Biochemist: The target is a PIN domain-containing protein from Bifidobacterium, with this sequence: MKINESESSRRYPERAVVDTNVIVNVALGKDDTTDPSFLPRSERLLNDGIAGELELLLPSMVMIELSCNFVIRSGQSGQTRSRARDHKQRLIKWCYDCELPMVDLTADAAGWFSETPAVQNLRPGGAAILASAKYAHATHVYTWDDKFIRTVQQAREQGQTDIIACNPPMLPPTQGELELAGN

The starting minibinder is: MEELYREKNELKEKHRRLKQEQFRLIRADVNGGEVPDEEFERRYEEIDKALEEIKEKAAEIAEAEAQ

Predicted structure:
Amino acid sequence: MKINESESSRRYPERAVVDTNVIVNVALGKDDTTDPSFLPRSERLLNDGIAGELELLLPSMVMIELSCNFVIRSGQSGQTRSRARDHKQRLIKWCYDCELPMVDLTADAAGWFSETPAVQNLRPGGAAILASAKYAHATHVYTWDDKFIRTVQQAREQGQTDIIACNPPMLPPTQGELELAGN
Amino acid sequence: MEELYREKNELKEKHRRLKQEQFRLIRADVNGGEVPDEEFERRYEEIDKALEEIKEKAAEIAEAEAQ
């Protein structure tokens, strides 16, 4: 059956998973690659997921990776461990406040992963995210991790998964953004 | 019916703007704490309250549509 071909439905798949590095890109406002297009693309994806333009799933592993990450950049000398922990806790709360549907790594997803050799080069964090996407029936994983993208692409070429790993898209302004600009 | 659709779109756009403000606030906090703690908490709570009000209005509209 063909899905409705309206312009809004073609911007996104119905269901996708977001990788940790997309969330981090929004929270820090930049990353080490310095590509200025990353931030608006990450923000648009997250905002569109929050608004329901797609079912954007947050794997539980993303929250674990955020919790284990103590890298909070500071322009202030003498930042204490307690202050760094406070900023991280605010980041964690903010991420939950986005209220994206969360997906867990299940035993069935781990089983699928153990039977899918083309993806077994992935580090455990990425592996958990991919397996969670498979179990949740997401067709896409949005990420900035080029190695992850290449690994999943190779697995697709070998017929071992249908999941597409790709960067957040570059999209035109929303209708509301155009109206605010006075157009 | 047209009024309900327009009202839903307005709430959706306001929600997007408030979330964008929240993105900027957390970014200012984690990039060296450019915002004092008291100001961060106040602004975050203000945004959070406004988002809750939007959710309440959206639920009212959804209930009205179900009638």
């Amino acid at each position: 059956m063909k899905i409705n071909e309206s312009e809004s439905s073609r911007r996104y798949p119905e269901r996708a998973v977001v990788d940790t590095n997309v969330i981090v890109n929004v929270a820090l406002g930049k990353d080490d690659t310095t590509d200025p297009s990353f931030l608006p693309r990450s923000e648009r994806l997250l905002n569109d997921g929050i608004a329901g333009e797609l079912e954007l799933l947050l794997p539980s592993m993303v929250m674990i990776e955020l919790s284990c990450n103590f890298v909070i950049r500071s322009g202030q000398s003498g930042q204490t461990r307690s202050r760094a922990r406070d900023h991280k806790q605010r980041l964690i709360k903010w991420c939950y406040d986005c209220e994206l549907p969360m997906v867990d790594l299940t035993a069935d997803a781990a089983g699928w992963f153990s039977e899918t050799p083309a993806v077994q080069n992935l580090r455990p964090g990425g592996a958990a995210i991919l397996a969670s996407a498979k179990y949740a029936h997401a067709t896409h994983v949005y990420t900035w991790d080029d190695k992850f993208i290449r690994t999943v692409q190779q697995a697709r070429e070998q017929g071992q998964t249908d999941i597409i790993a790709c960067n957040p898209p570059m999209l035109p302004p929303t209708q509301g953004e155009l109206e605010l600009a006075g157009n | 019916m047209e009024e309900l659709y327009r009202e839903k779109n307005e709430l959706k756009e306001k929600h997007r703007r408030l979330k964008q403000e929240q993105f900027r606030l957390i970014r200012a906090d984690v990039n060296g704490g450019e915002v004092p703690d008291e100001e961060f908490e106040r602004r975050y709570e203000e945004i959070d309250k406004a988002l809750e009000e939007i959710k309440e209005k959206a639920a009212e509209i959804a209930e009205a549509e179900a009638q």

Structural biologist: Every structure and binding outcome here is a computational prediction, not a measurement.

Biochemist: The first step is N31Q, in the binder's first helix. What happens?

Structural biologist: It is expected to hurt. The longer amide makes the same hydrogen bond to the backbone of target L28. Elsewhere, binder V30 picks up target I72, while binder Q20 loses its hydrogen bond to target E43. That loss may contribute, but nothing at position 31 itself explains the result. The starting design remains our reference.

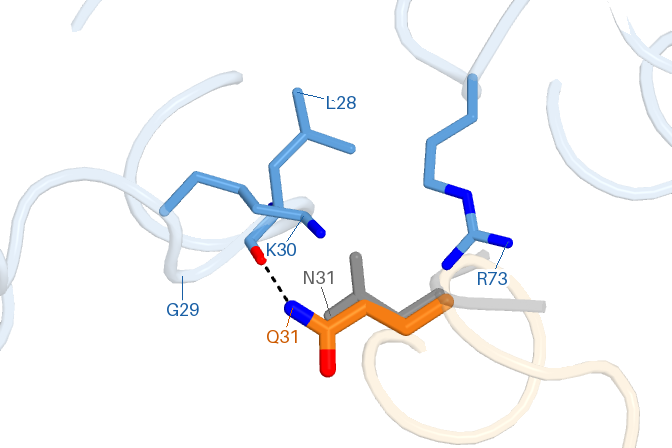
N31Q is shown beside target L28, G29, K30 and R73, with the old side chain gray, the new one orange and target residues blue. In every panel, a dashed line is a polar contact in that particular model; only those that persist from model to model count as bonds in the text.

Biochemist: What about K19L, in the same helix?

Structural biologist: Computed binding goes up. The lysine lay against target I50 and hydrogen-bonded to the backbone of D97. Leucine keeps I50, packs against target D97 and C98, and bonds through its own backbone to W94. This largely nonpolar patch probably suits a hydrocarbon better than a charge. The pose also shifts: binder H15 takes over the bond to D97 and binder R24 pairs with target E43, though binder R16 loses its salt bridge to target D48. This design becomes the reference.

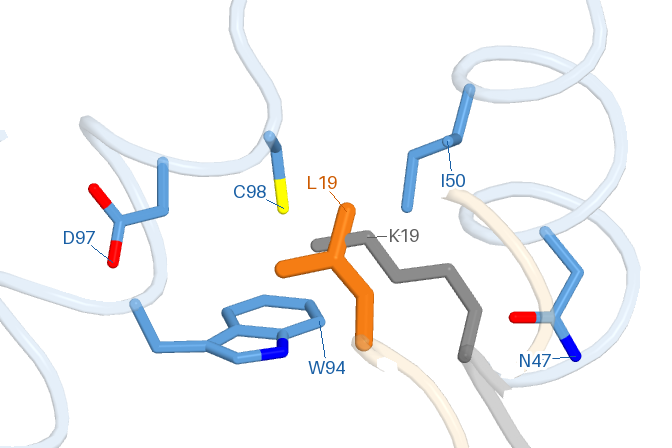
K19L is shown with target N47, I50, W94, D97 and C98.

Biochemist: And if that leucine becomes methionine, L19M?

Structural biologist: That is predicted to be neutral. Methionine keeps the leucine's contacts and adds packing on target W94, to no evident advantage. Both seem to fill the patch adequately, and the reference keeps leucine.

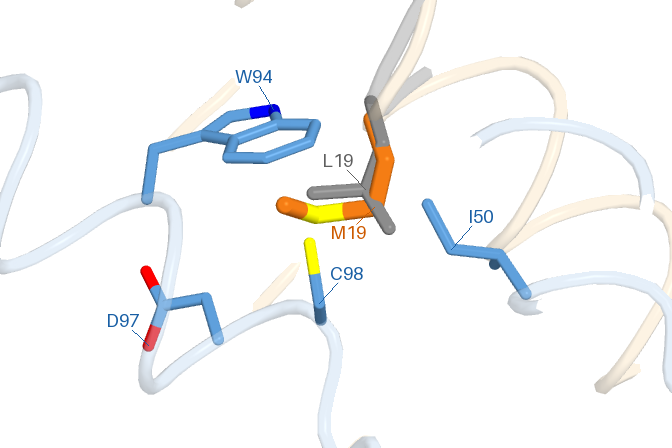
L19M is shown with target I50, W94, D97 and C98.

Biochemist: How does the binder fare with K12E in the first helix, plus F40M and D48E in the second?

Structural biologist: Predicted binding is much weaker. Binder K12 rested on target A51, whereas glutamate finds no steady partner. M40 packs on target R90 as the phenylalanine did, and E48, like the aspartate, pairs with target K93 while sitting near the like-charged D97. Salt bridges from binder R24 to target E43 and binder E41 to target R90 disappear, although binder D29 gains one to R90. No single change can be blamed, and all three are dropped.

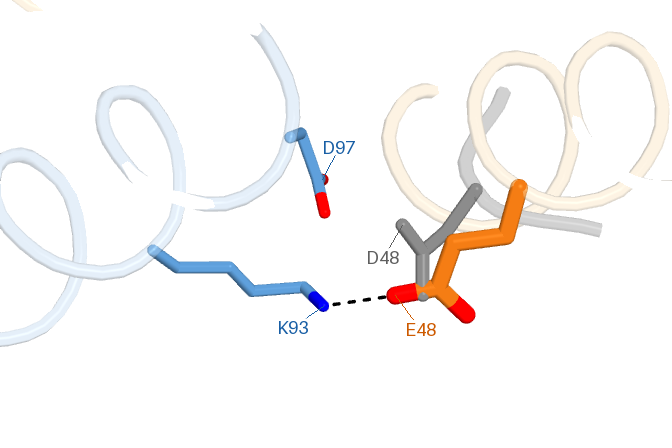
D48E is shown with target K93 and D97, with the old binder laid onto the new pose.

Biochemist: What does R27Q do, back in the first helix?

Structural biologist: It is predicted to be deleterious. The arginine lies along target A27, L28, G29 and L39, hydrogen-bonds to the backbone of V26 and forms a salt bridge with E43. Glutamine keeps the backbone bond, but loses the packing and offers E43 only a neutral hydrogen bond. Binder R24 and N31 also lose their links to target E43 and L28. Arginine's reach and charge both appear useful, so it stays.

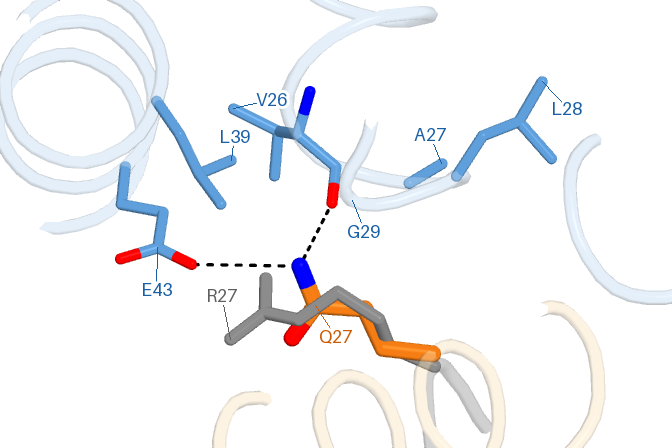
R27Q is shown with target V26, A27, L28, G29, L39 and E43.

Biochemist: Suppose L19M returns along with I26L and D29Y, all in the first helix.

Structural biologist: Together they are expected to help. M19 again adds packing on target W94, and L26 lies against target R90 just as the isoleucine did. Binder D29 had a salt bridge to target R83 and a hydrogen bond to H87, while tyrosine only hydrogen-bonds to R83. Since L19M was neutral alone, the benefit may involve the other changes or the combination, but the contacts don't make the cause clear. All three enter the reference.

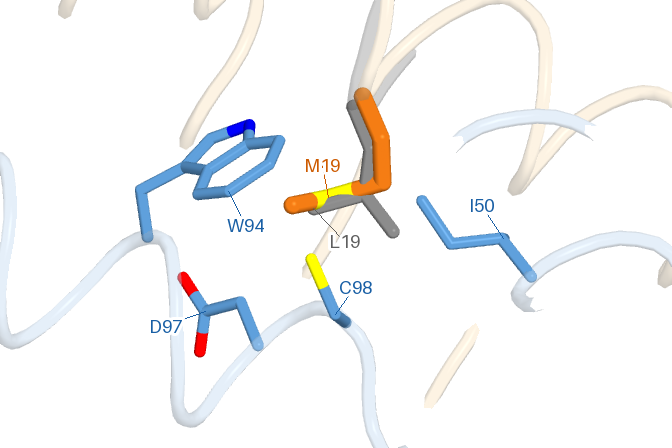
L19M is shown with target I50, W94, D97 and C98.

Biochemist: Does Y44W, in the second helix, make a difference?

Structural biologist: Computed binding is essentially unchanged. Either ring packs against target R90, as aromatic groups often do with arginine. Binder L26 gains contact with target L91, but binder E41 comes near the like-charged target D86, and the effects may offset each other. The reference keeps tyrosine.

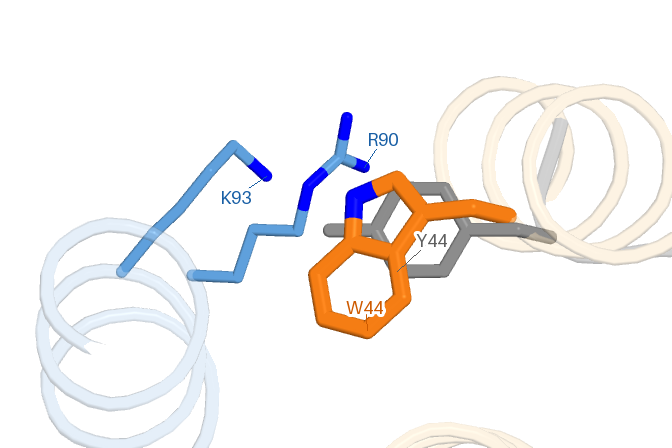
Y44W is shown with target R90 and K93.

Biochemist: What comes of M19I?

Structural biologist: Computed binding goes down. Isoleucine touches the same target residues, I50, W94, D97 and C98, so the contacts alone give no explanation. It branches at the beta carbon, next to the backbone, which may fit this spot or the helix less comfortably than methionine or leucine. M19 stays.

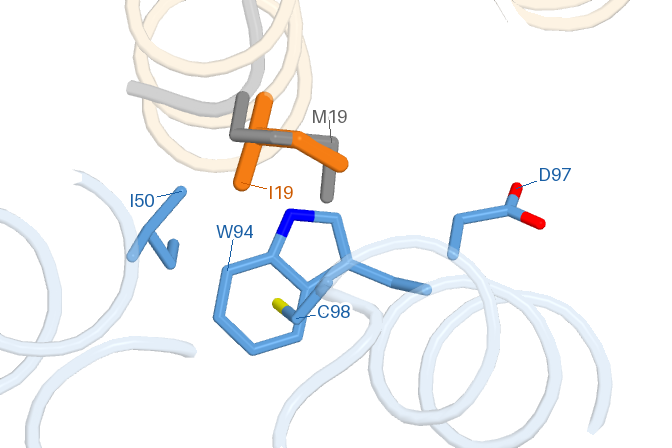
M19I is shown with target I50, W94, D97 and C98.

Biochemist: And K55G, in the second helix?

Structural biologist: That is expected to hurt. The lysine forms a salt bridge with target D97, and glycine leaves no steady contact. Glycine also tends to destabilize helices, so either effect could be responsible. We keep the lysine.

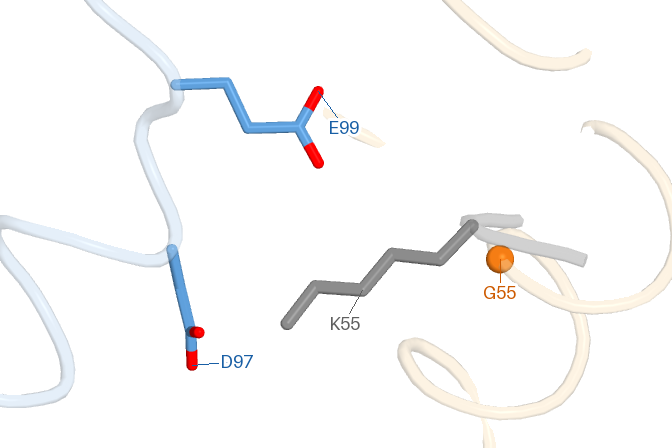
K55G is shown with target D97 and E99.

Biochemist: How about an aromatic ring at binder position 19, M19Y?

Structural biologist: It is predicted to be strongly deleterious. Tyrosine still packs on target W94, D97 and C98 and adds a hydrogen bond to the backbone of D97, but it loses I50. Meanwhile, binder H15 loses its own bond to that backbone and its contact with C98. The rigid ring may be too bulky, pushing its neighbor aside. The reference is unchanged.

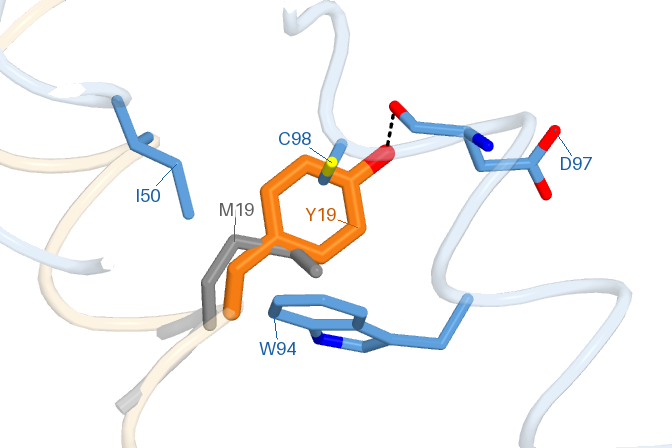
M19Y is shown with target I50, W94, D97 and C98.

Biochemist: And a smaller side chain there, M19V?

Structural biologist: Predicted binding falls sharply. Valine retains target I50 and D97 and the backbone bond to W94, but no longer packs on W94 or C98. It is beta-branched like isoleucine and shorter too, so it probably cannot span the patch. Methionine remains.

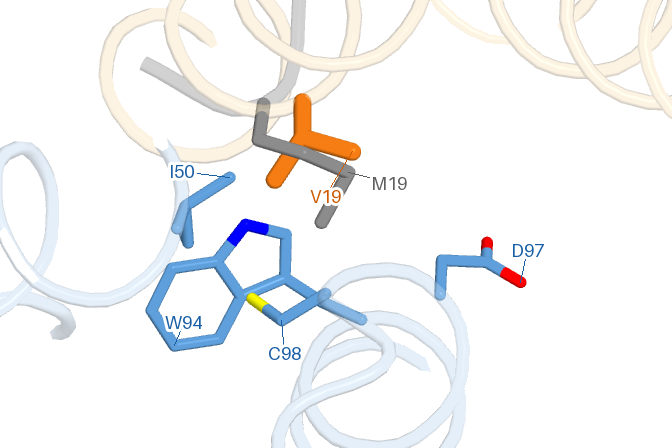
M19V is shown with target I50, W94, D97 and C98.

Biochemist: What happens with K12I, Y29E and V30A, all in the first helix?

Structural biologist: The combination is expected to hurt. Binder K12 touched target A51, while isoleucine only grazes I50. E29 trades the tyrosine's hydrogen bond for salt bridges to target R83 and R90, plus a backbone bond to Q79. A30 keeps the valine's contact with target H87 and adds L28. However, binder R24 and E41 lose their salt bridges to target E43 and R90, so new charge pairs come at the expense of old ones. The individual effects can't be separated, and none of the changes is kept.

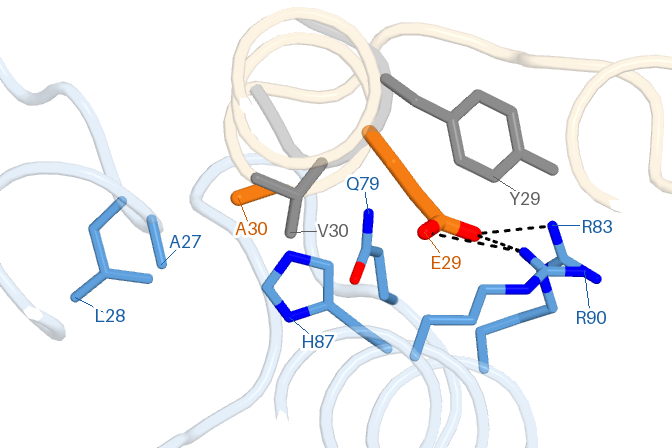
V30A and Y29E are shown with target A27, L28, Q79, R83, H87 and R90.

Biochemist: And Q20E, Q22L and Y29F, along that same helix?

Structural biologist: Predicted binding is weaker. E20 adds a hydrogen bond to target N47, which the glutamine only packed against. L22 rests on target W94 as its predecessor did. F29, lacking the hydroxyl, gives up the hydrogen bond to target R83 and packs on R83 and H87 instead. That lost bond could matter, as could a new negative charge near the acidic target E43, but neither is tested alone. The reference stands.

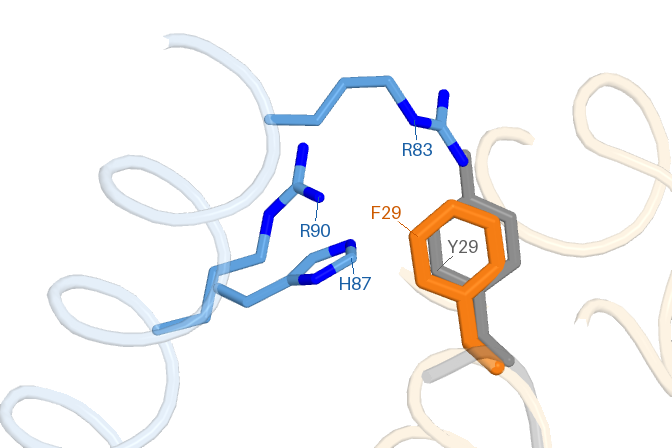
Y29F is shown with target R83, H87 and R90.

Biochemist: What is the effect of F23M, in the first helix?

Structural biologist: It is predicted to be beneficial. Phenylalanine packed against target V26, E43 and W94. Methionine keeps V26 and W94, leaves E43 and reaches A27. A flexible chain may settle among these nonpolar residues more easily than a rigid ring, without crowding the glutamate. This becomes the reference.

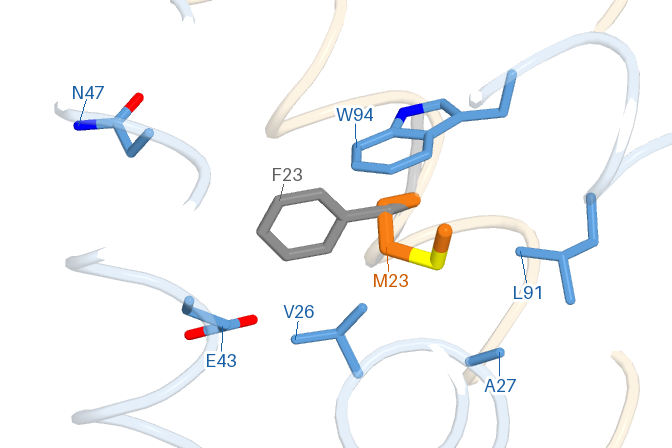
F23M is shown with target V26, A27, E43, N47, L91 and W94.

Biochemist: What about L26Y and Y29Q in the first helix, with Y44R in the second?

Structural biologist: Computed binding drops. Y26 packs on target R90 as the leucine did. Binder Y29 now only brushes target R83 and R90, and glutamine does no more. R44 loses the tyrosine's packing on target R90, perhaps because the positive charges repel. Binder R27 also loses contact with target L28, G29 and L39. The cause could lie with any of the changes, and we keep none.

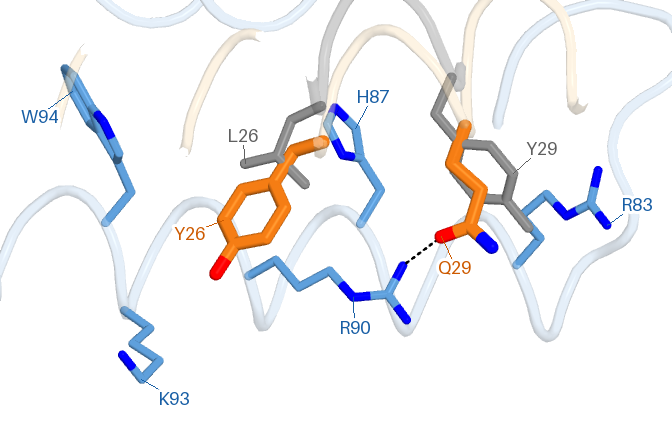
L26Y and Y29Q are shown with target R83, H87, R90, K93 and W94.

Biochemist: Which design is best overall?

Structural biologist: The reference carrying K19M, F23M, I26L and D29Y. Its modelled interface is confident, and its predicted binding is much stronger than the starting design's. Its sequence is: MEELYREKNELKEKHRRLMQEQMRLLRAYVNGGEVPDEEFERRYEEIDKALEEIKEKAAEIAEAEAQ

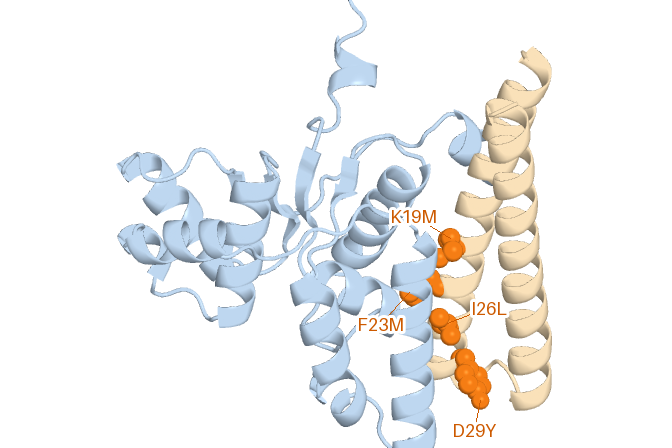
The whole final complex is shown with the target pale blue, the binder pale orange and the side chains that differ from the start as orange spheres.

Biochemist: So what does this target want from a binder?

Structural biologist: The predictions favor a first helix that places nonpolar side chains around target W94. That means methionine or leucine at binder position 19, against target I50 and C98, and methionine at 23, against target V26 and A27. They also favor arginine at 27, long enough to lie along the target and pair with E43, and lysine at 55, opposite target D97. Tyrosine or tryptophan serves at 44, against target R90, which binder L26, F40 and E41 also contact. The case for L26 and Y29 is less certain, since they arrived together.

The predictions argue against lysine, tyrosine or beta-branched residues at binder position 19, and against glutamine at 27 or 31 and glycine at 55. They also suggest judging a new polar contact by what is lost around it, since several designs gain one and still have weaker computed binding.